A binder for this site has to satisfy charged and nonpolar groups at once. On the target, an MmcQ/YjbR family DNA-binding protein from Actinomycetota, lysines and arginines share a surface with hydrophobic side chains and loops with exposed backbone. Covering the hydrophobic parts also takes water away from their polar neighbors, which then need new partners.

The target sequence is: MADSLRDRVIAACTAKPGSVEDYPFGDEVAVLKVAGKMFALVTLGPAPGSVSLKCDPDLAVGLRRRYAAITAGYHLNKRHWNTVTLDGSVPEDELLDLIGHSYELVVASLSRAGRDTLNS

The starting design, a helical minibinder of 75 residues, is: GPLSEELLAELRALAEELRAIIGDSDIEEVIRQFEEFRRRLGLELDDEMTDEMIFDDFEQFIMEEFAENFMRLLQ

This is the structural model for those sequences.
């Protein structure tokens, strides 16, 4: 069986150091957290799914201009989340980079106590 | 310690931006619930918390507290 793009997205998220998969919204969304903070939300309903990722504001605007599959969830100052529809139109290597970007943004925002959790 | 009046004003502004998730709920009540959440988890004791970290925590608090509304926006 070939893994779906969504399956590979979830796998990439769970492979991040300290990643914990959680279901605070029930079984229709997988939430990937590091040190208690969300860095990815993956919808689990019928295909195509989507992944919501934290993103640098300037990059987020550029991505939405470039890809119809990338839309805004909401924005406030420097809090930008993009939602990527997993329809294959965003190249997989770029999608994996965006997952890493979201993870790095969240890790960079952790307090010392949060970073200590990663090292345990 | 308690959130400063300046930070509370910024949280009110953030809550208004999140109105699509919060719906008709009273913004002041949502903020009081967030303050209680922070107190219960000992987050007021972390002296390295920046305003940006508190805003991130508030955002996540809202997403989880209003999960059904948030789920509809993911579509």
């Amino acid at each position: 069986m070939a893994d779906s793009l969504r399956d590979r997205v979830i796998a990439a998220c769970t492979a991040k150091p300290g990643s914990v998969e959680d279901y605070p919204f029930g079984d229709e969304v997988a939430v990937l957290k590091v040190a208690g903070k969300m860095f990815a939300l993956v919808t689990l309903g019928p295909a195509p799914g989507s992944v919501s990722l934290k993103c640098d504001p300037d990059l987020a605007v550029g991505l939405r201009r470039r890809y119809a599959a990338i839309t805004a969830g909401y924005h406030l100052n420097k809090r930008h989340w993009n939602t990527v529809t997993l329809d294959g139109s965003v190249p997989e290597d770029e999608l994996l980079d965006l997952i890493g970007h979201s993870y790095e943004l969240v890790v960079a925002s952790l307090s010392r106590a949060g970073r200590d959790t990663l090292n345990s | 310690g308690p959130l400063s009046e300046e930070l509370l004003a910024e949280l009110r502004a953030l809550a208004e931006e999140l109105r699509a998730i919060i719906g008709d709920s009273d913004i002041e009540e949502v903020i009081r619930q967030f303050e209680e959440f922070r107190r219960r988890l000992g987050l007021e004791l972390d002296d390295e918390m920046t305003d940006e970290m508190i805003f991130d925590d508030f955002e996540q608090f809202i997403m989880e507290e209003f999960a059904e509304n948030f789920m509809r926006l993911l579509q």

Whether a substitution strengthens, weakens or maintains binding is judged computationally, and the structures too are computed rather than measured.

In the starting model, the binder's third helix sets acidic side chains against target Lys33, Lys37, Lys54 and Arg79. Its fourth helix covers target Phe25, its first lies near target Tyr74 and Leu76, and the loop before the third reaches target Ser111 and Arg112. Each mutant is made from, and compared with, the working design, meaning the best binder so far.

F55V shortens a third-helix side chain whose ring rests against target Arg79. The mutant scores above the start and becomes the working design. Val55 only grazes target Asn77, but the whole binder shifts: its Leu14 meets Asn77, and its Glu17 and Glu59 hydrogen-bond to the target backbone at Lys78 and Asn77, respectively. Hydrogen bonds to target Ser111 and Arg112 are lost. The benefit probably comes from the new seating that a smaller residue allows.

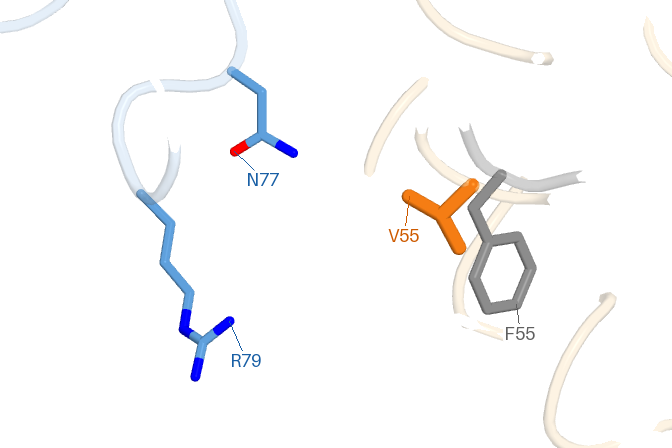
F55V is shown beside target Asn77 and Arg79, with the old side chain gray, the new one orange and target residues blue. Only one of the repeated predictions is pictured each time, with dashes for its possible hydrogen bonds; the text follows the consensus of the predictions, so the two can differ.

E52H replaces a glutamate on the same helix that lightly brushes target His80. The calculation strongly disfavors it and cannot place the binder reliably. Losing a negative charge near a basic surface may be costly, although so faint a contact does not explain so large a drop.

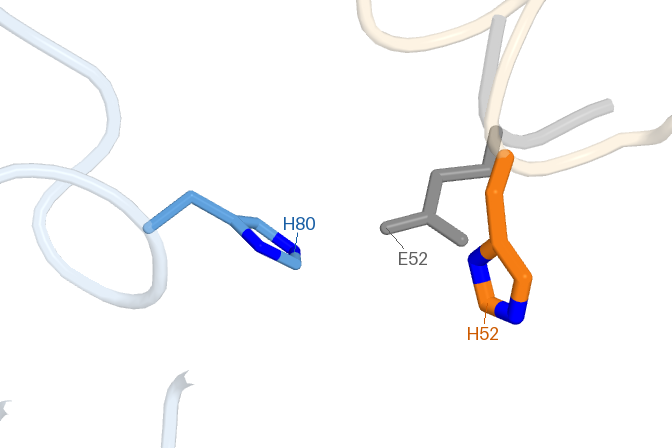
E52H is shown with target His80.

D46L puts a hydrophobic residue in the binder's loop, where aspartate skims target Ser111 and Arg112. It scores level with the working design, which keeps Asp46. The leucine remains at the fringe of Ser111, while binder Glu48 picks up contact with that serine and the Arg112 backbone. The loop seems able to accommodate the change.

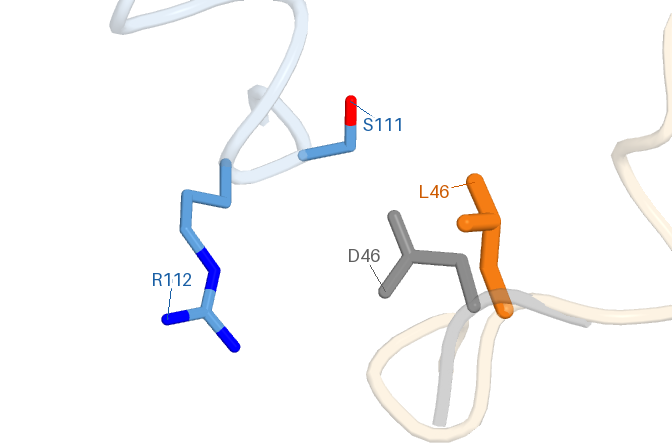
D46L is shown with target Ser111 and Arg112.

L18W enlarges a first-helix residue that lies against target Leu76. This mutant scores below the working design. Tryptophan reaches both Tyr74 and Leu76 of the target, but binder Leu14 leaves target Asn77 and binder Glu17 loses its backbone hydrogen bond. The bulky ring may win its own contacts by displacing its neighbors.

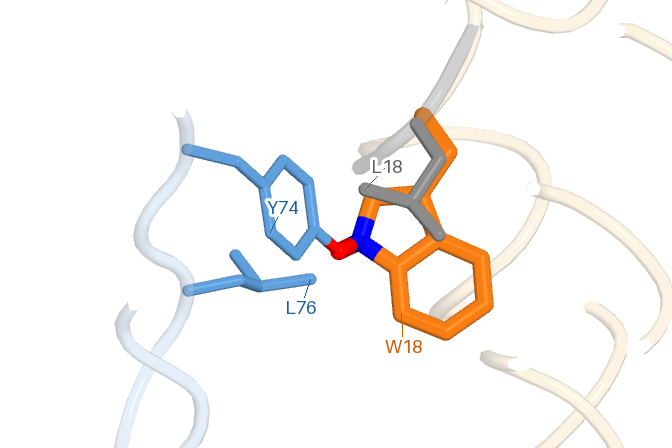
L18W is shown with target Tyr74 and Leu76, the old binder overlaid on the new pose.

Q60V/E64P/F70D alters the middle of the interface. Binder Gln60 hydrogen-bonds to the backbone of target Gly36 and Met38, Glu64 pairs with target Lys33 and touches Phe25, and Phe70 sits against target Phe25, Leu41 and His75. The combination scores far below the working design, with no dependable bound arrangement. Each substitution is a plausible cause: valine has no hydrogen-bonding side chain, proline removes a charge and disrupts helices, and aspartate brings charge to a largely nonpolar patch.

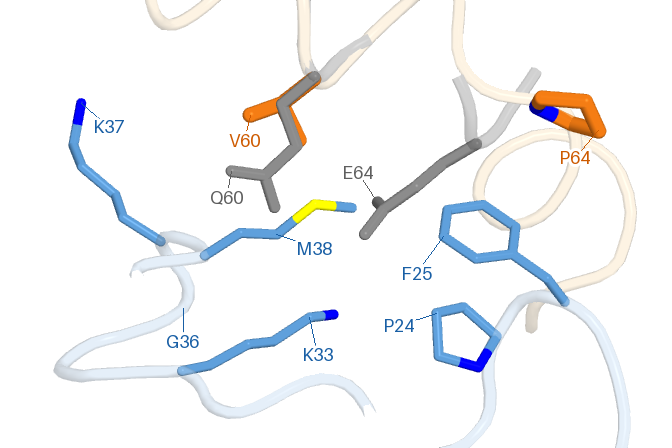
Q60V and E64P are overlaid on the earlier pose, near target Phe25, Lys33, Gly36 and Met38.

M71A trims a fourth-helix methionine that contacts target Phe25. The calculation favors it, and Ala71 joins Val55 in the working design. Alanine still touches the ring, and binder Leu74 now reaches it too, though some contacts lapse, including a hydrogen bond from binder Gln75 to target Glu28. A short side chain may let the helix settle more comfortably over Phe25.

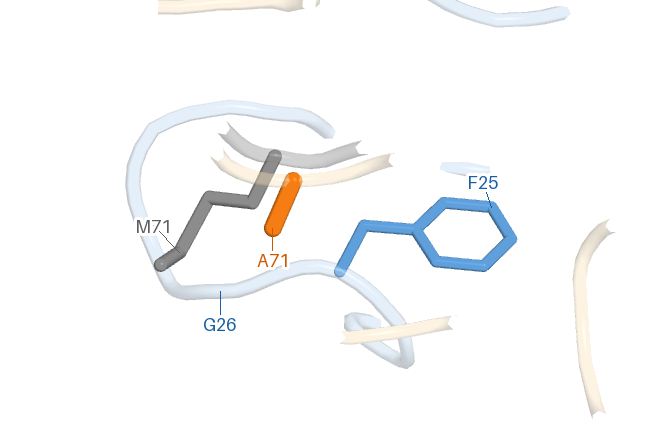
M71A is shown with target Phe25 and Gly26.

L14F exchanges the first-helix leucine next to target Asn77 for an aromatic residue. It is disfavored. Phenylalanine keeps that contact, but binder Glu17 parts from target Lys78 and binder Leu18 from target Leu76. As with L18W, added bulk on this helix appears to disturb the fit nearby.

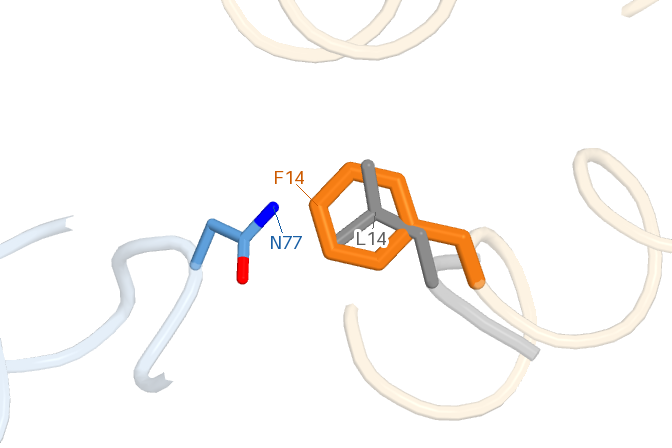
L14F is shown with target Asn77.

E10R reverses the charge of a first-helix residue in marginal contact with target Arg79. The mutant scores far below the working design. Arg10 finds no lasting partner on the target. Repulsion from the basic surface is a reasonable guess, since charges act beyond touching distance, but the contacts alone do not account for the result.

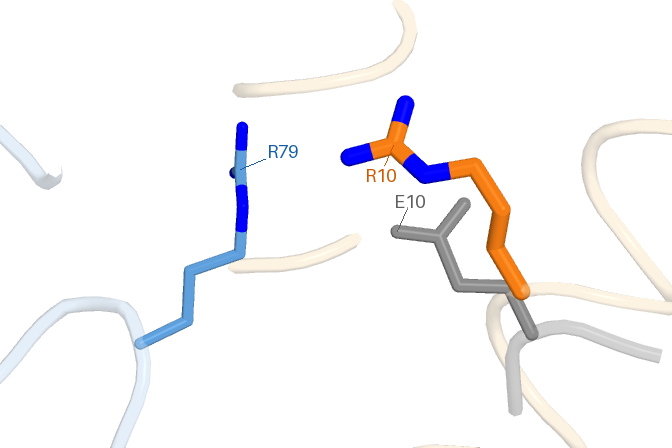
E10R is shown with target Arg79.

L14F/E52D/M63I changes the leucine beside target Asn77, the glutamate now resting on target His80, and a methionine spanning target Phe25 and Met38. It is strongly disfavored. Phe14 stays by Asn77, the shorter Asp52 holds no persistent contact, and Ile63 meets target Leu76 in place of methionine's partners. L14F is already unfavorable alone, and the shares of the other substitutions cannot be separated.

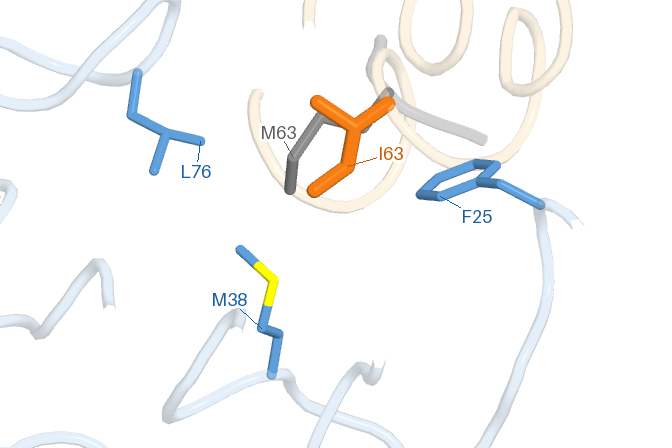
M63I is shown with target Phe25, Met38 and Leu76.

E17S shortens the glutamate that lies along target Lys78 and hydrogen-bonds to its backbone. The result scores below the working design. Serine makes no consistent contact, presumably for lack of reach, and binder Gln60 also loses its hydrogen bond to target Gly36.

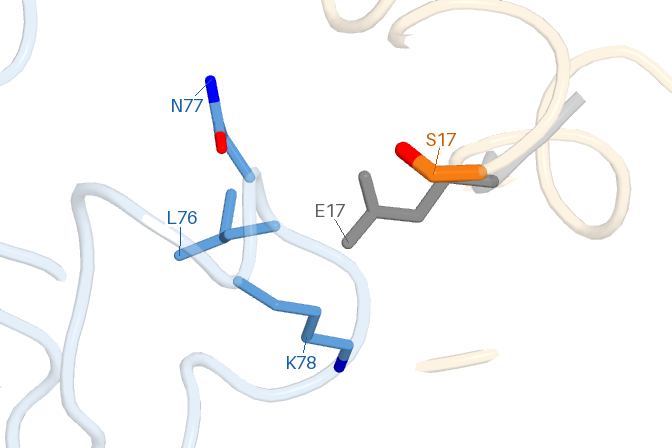
E17S is shown with target Leu76, Asn77 and Lys78.

L18K/M49R/M53D turns three hydrophobic residues into charged ones. Beforehand, Leu18 contacts target Leu76, Met49 grazes target Ser111, and Met53 leans on target Ser109. The calculation favors the mutant, and all three substitutions enter the working design. Lys18 hydrogen-bonds to the backbone of target His75. Arg49 does the same at Ser109 and lies against Ser111, despite coming near the like charge of target Lys37, while Asp53 stays on Ser109. The new backbone bonds may outweigh the contacts that binder Leu14 and Glu17 give up, but this mutant alone cannot assign credit.

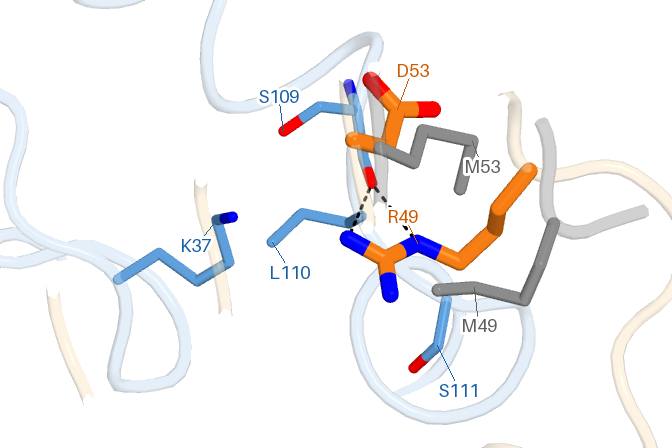
M49R and M53D are shown with target Lys37, Ser109, Leu110 and Ser111.

K18L restores leucine in place of the lysine bonded to the backbone of target His75. It scores far below the working design. Leucine returns to target Leu76, and farther away binder Met63 and Glu64 lose touch with target Phe25. This single reversal shows that Lys18 matters to the prediction in its present setting, perhaps because its hydrogen bond helps position the whole binder.

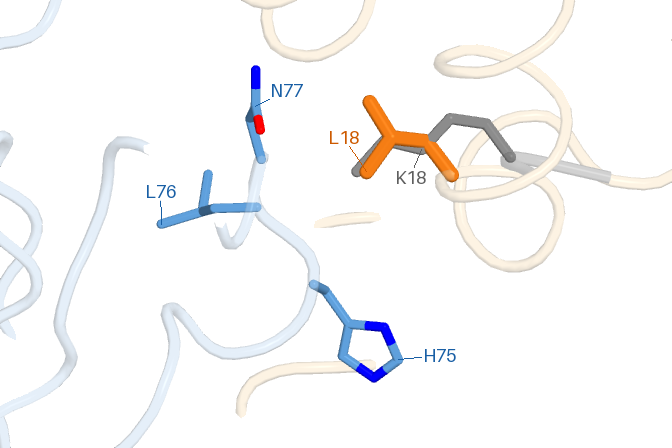
K18L is shown with target His75, Leu76 and Asn77.

R49M puts methionine back where arginine bonds to the backbone of target Ser109 and contacts Ser111. The calculation strongly disfavors it and yields no trustworthy placement. Methionine cannot donate that hydrogen bond, which suggests that arginine's hold on this stretch is worth more than any repulsion from target Lys37.

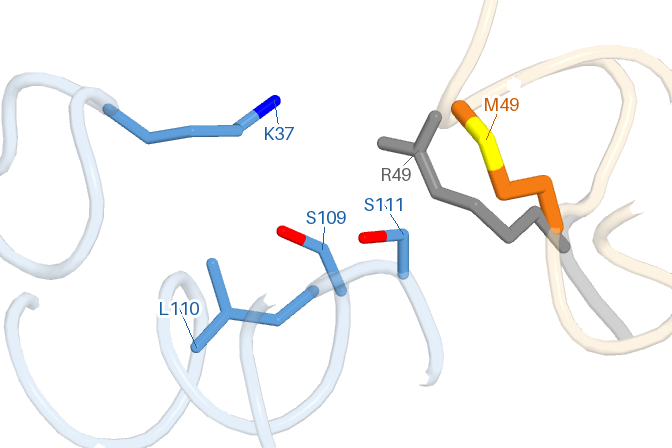
R49M is overlaid on the earlier pose, with target Lys37, Ser109, Leu110 and Ser111.

V55F reinstates the original ring where valine just reaches target Asn77. This mutant falls far below the working design. Phenylalanine makes no more of Asn77 than valine does, and contacts change elsewhere: binder Glu10 and Glu17 gain hydrogen bonds, while Lys18 loses its bond to target His75 and Glu48 its salt bridge to target Arg115. Valine is thus preferred in both backgrounds, probably through its effect on how the binder sits.

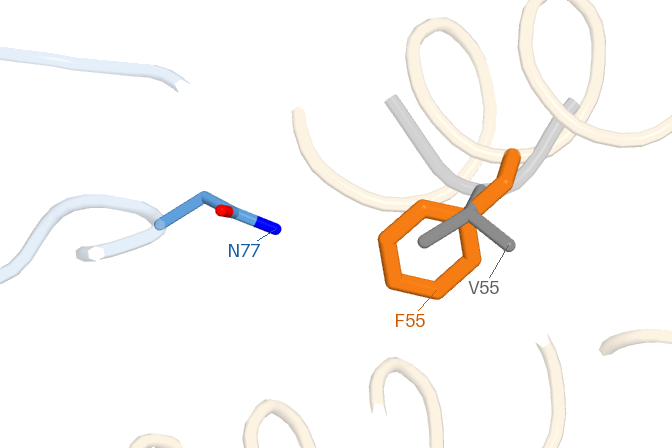
V55F is shown with target Asn77.

K18Q/E48D/M63L changes the lysine bonded to target His75, a loop glutamate paired with target Arg112 and Arg115, and the methionine touching target Phe25, Met38 and Leu76. It scores about even with the working design and is not carried forward. Gln18 preserves the backbone hydrogen bond, Leu63 retains Phe25 and Leu76, and Asp48 has no regular partner. Offsetting effects are possible, but position 18 appears to need a long hydrogen-bond donor more than a positive charge.

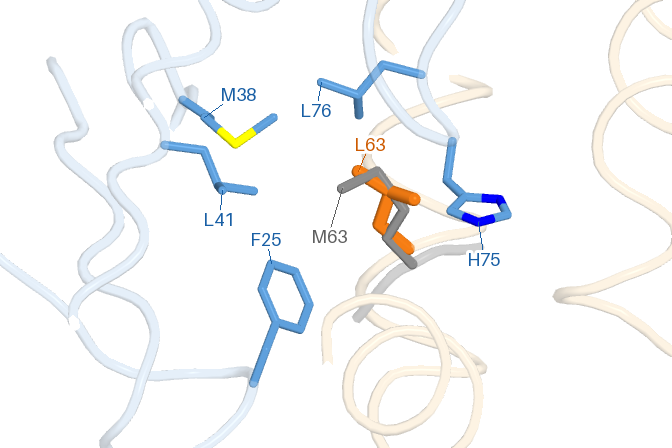
M63L is shown with target Phe25, Met38, Leu41, His75 and Leu76.

D57N converts the third-helix aspartate that forms a salt bridge with target Lys37 into an amide. It is heavily disfavored, and the binder's position becomes uncertain. Because asparagine is nearly the same size and shape, the missing charge is the likeliest cause.

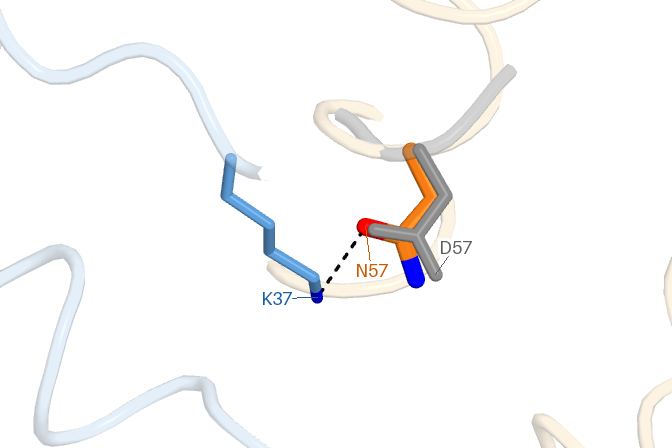
D57N is shown with target Lys37.

D57F replaces the same partner of target Lys37 with an aromatic ring. It also scores far below the working design. Phe57 lies against the lysine but cannot form a salt bridge, and binder Arg49 loses its bond to target Ser109. A new pairing of binder Asp53 with target Lys54 evidently does not compensate. Both replacements point to a need for negative charge at position 57.

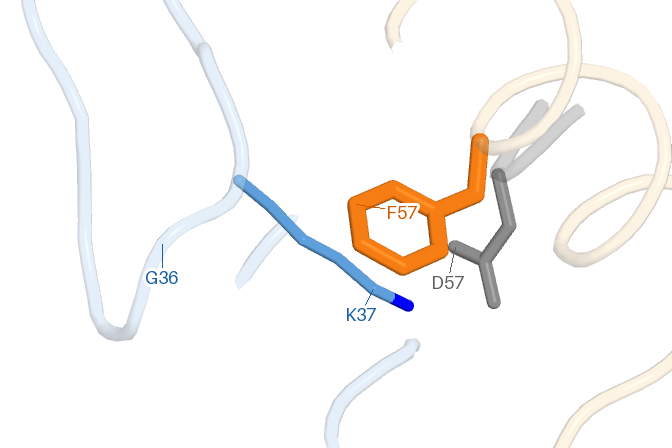
D57F is shown with target Gly36 and Lys37.

E48D, now on its own, shortens the glutamate that bridges to target Arg112 and Arg115. The calculation rates it about the same, and Glu48 stays. Aspartate makes only glancing contact with Arg112, so those salt bridges seem to add little to predicted binding.

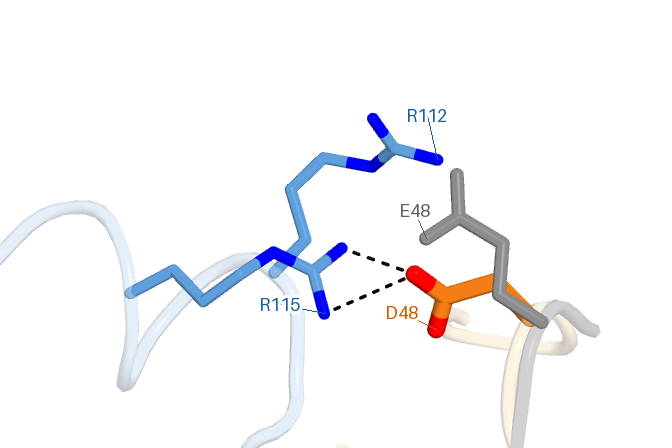
E48D is shown with target Arg112 and Arg115.

E48N removes the charge facing those same target arginines. The mutant again scores on a par with the working design, which is unchanged. Asn48 has no settled contact, while binder Asp46 comes against target Arg112. Salt bridges from an exposed loop may scarcely repay the cost of shedding water and fixing flexible side chains. The contrast with binder Asp57 shows that seeing a salt bridge in a model says little about its worth.

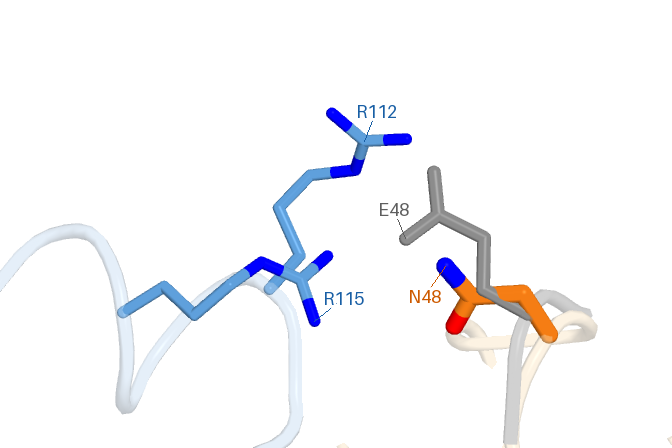
E48N is shown with target Arg112 and Arg115.

The best design overall carries L18K/M49R/M53D/F55V/M71A. It scores far above the start, and its interface is predicted with confidence.

Its sequence is: GPLSEELLAELRALAEEKRAIIGDSDIEEVIRQFEEFRRRLGLELDDERTDEDIVDDFEQFIMEEFAENFARLLQ

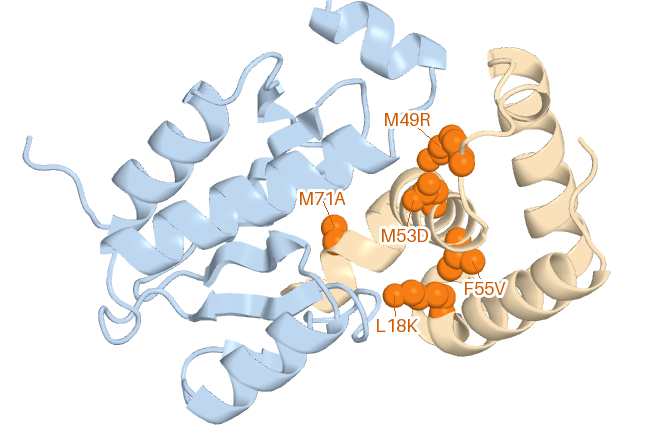
The final complex is shown with the target pale blue, the binder pale orange and the side chains that differ from the start as orange spheres.

The predictions favor a binder whose third helix presents acids to the target's lysines. The clearest case is Asp57 opposite target Lys37, with Asp56 facing target Lys54 and Glu64 facing target Lys33 in the model. Alongside them, binder Gln60 bonds to the target backbone at Gly36 and Met38, and binder Met63, Ala67, Phe70 and Ala71 form a nonpolar cover for target Phe25. Alanine is preferred to methionine at 71, and leucine appears tolerable at 63. Positions 60, 64 and 70 are tested only together, so their individual importance is unresolved.

On either side of this center, the calculation favors long hydrogen-bond donors that reach the target backbone: lysine, or probably glutamine, at binder position 18 for target His75, and arginine at 49 for target Ser109. It also prefers compact valine to phenylalanine at 55. Binder positions 46 and 48 tolerate the changes tried, and the separate contribution of Asp53 is unknown. By these predictions, the things to avoid in the binder are aromatic bulk at 14, 18 or 55, hydrophobic replacements for the donors at 18 and 49, and loss of the acid at 57 or, judging from one single substitution each, at 10 and 52.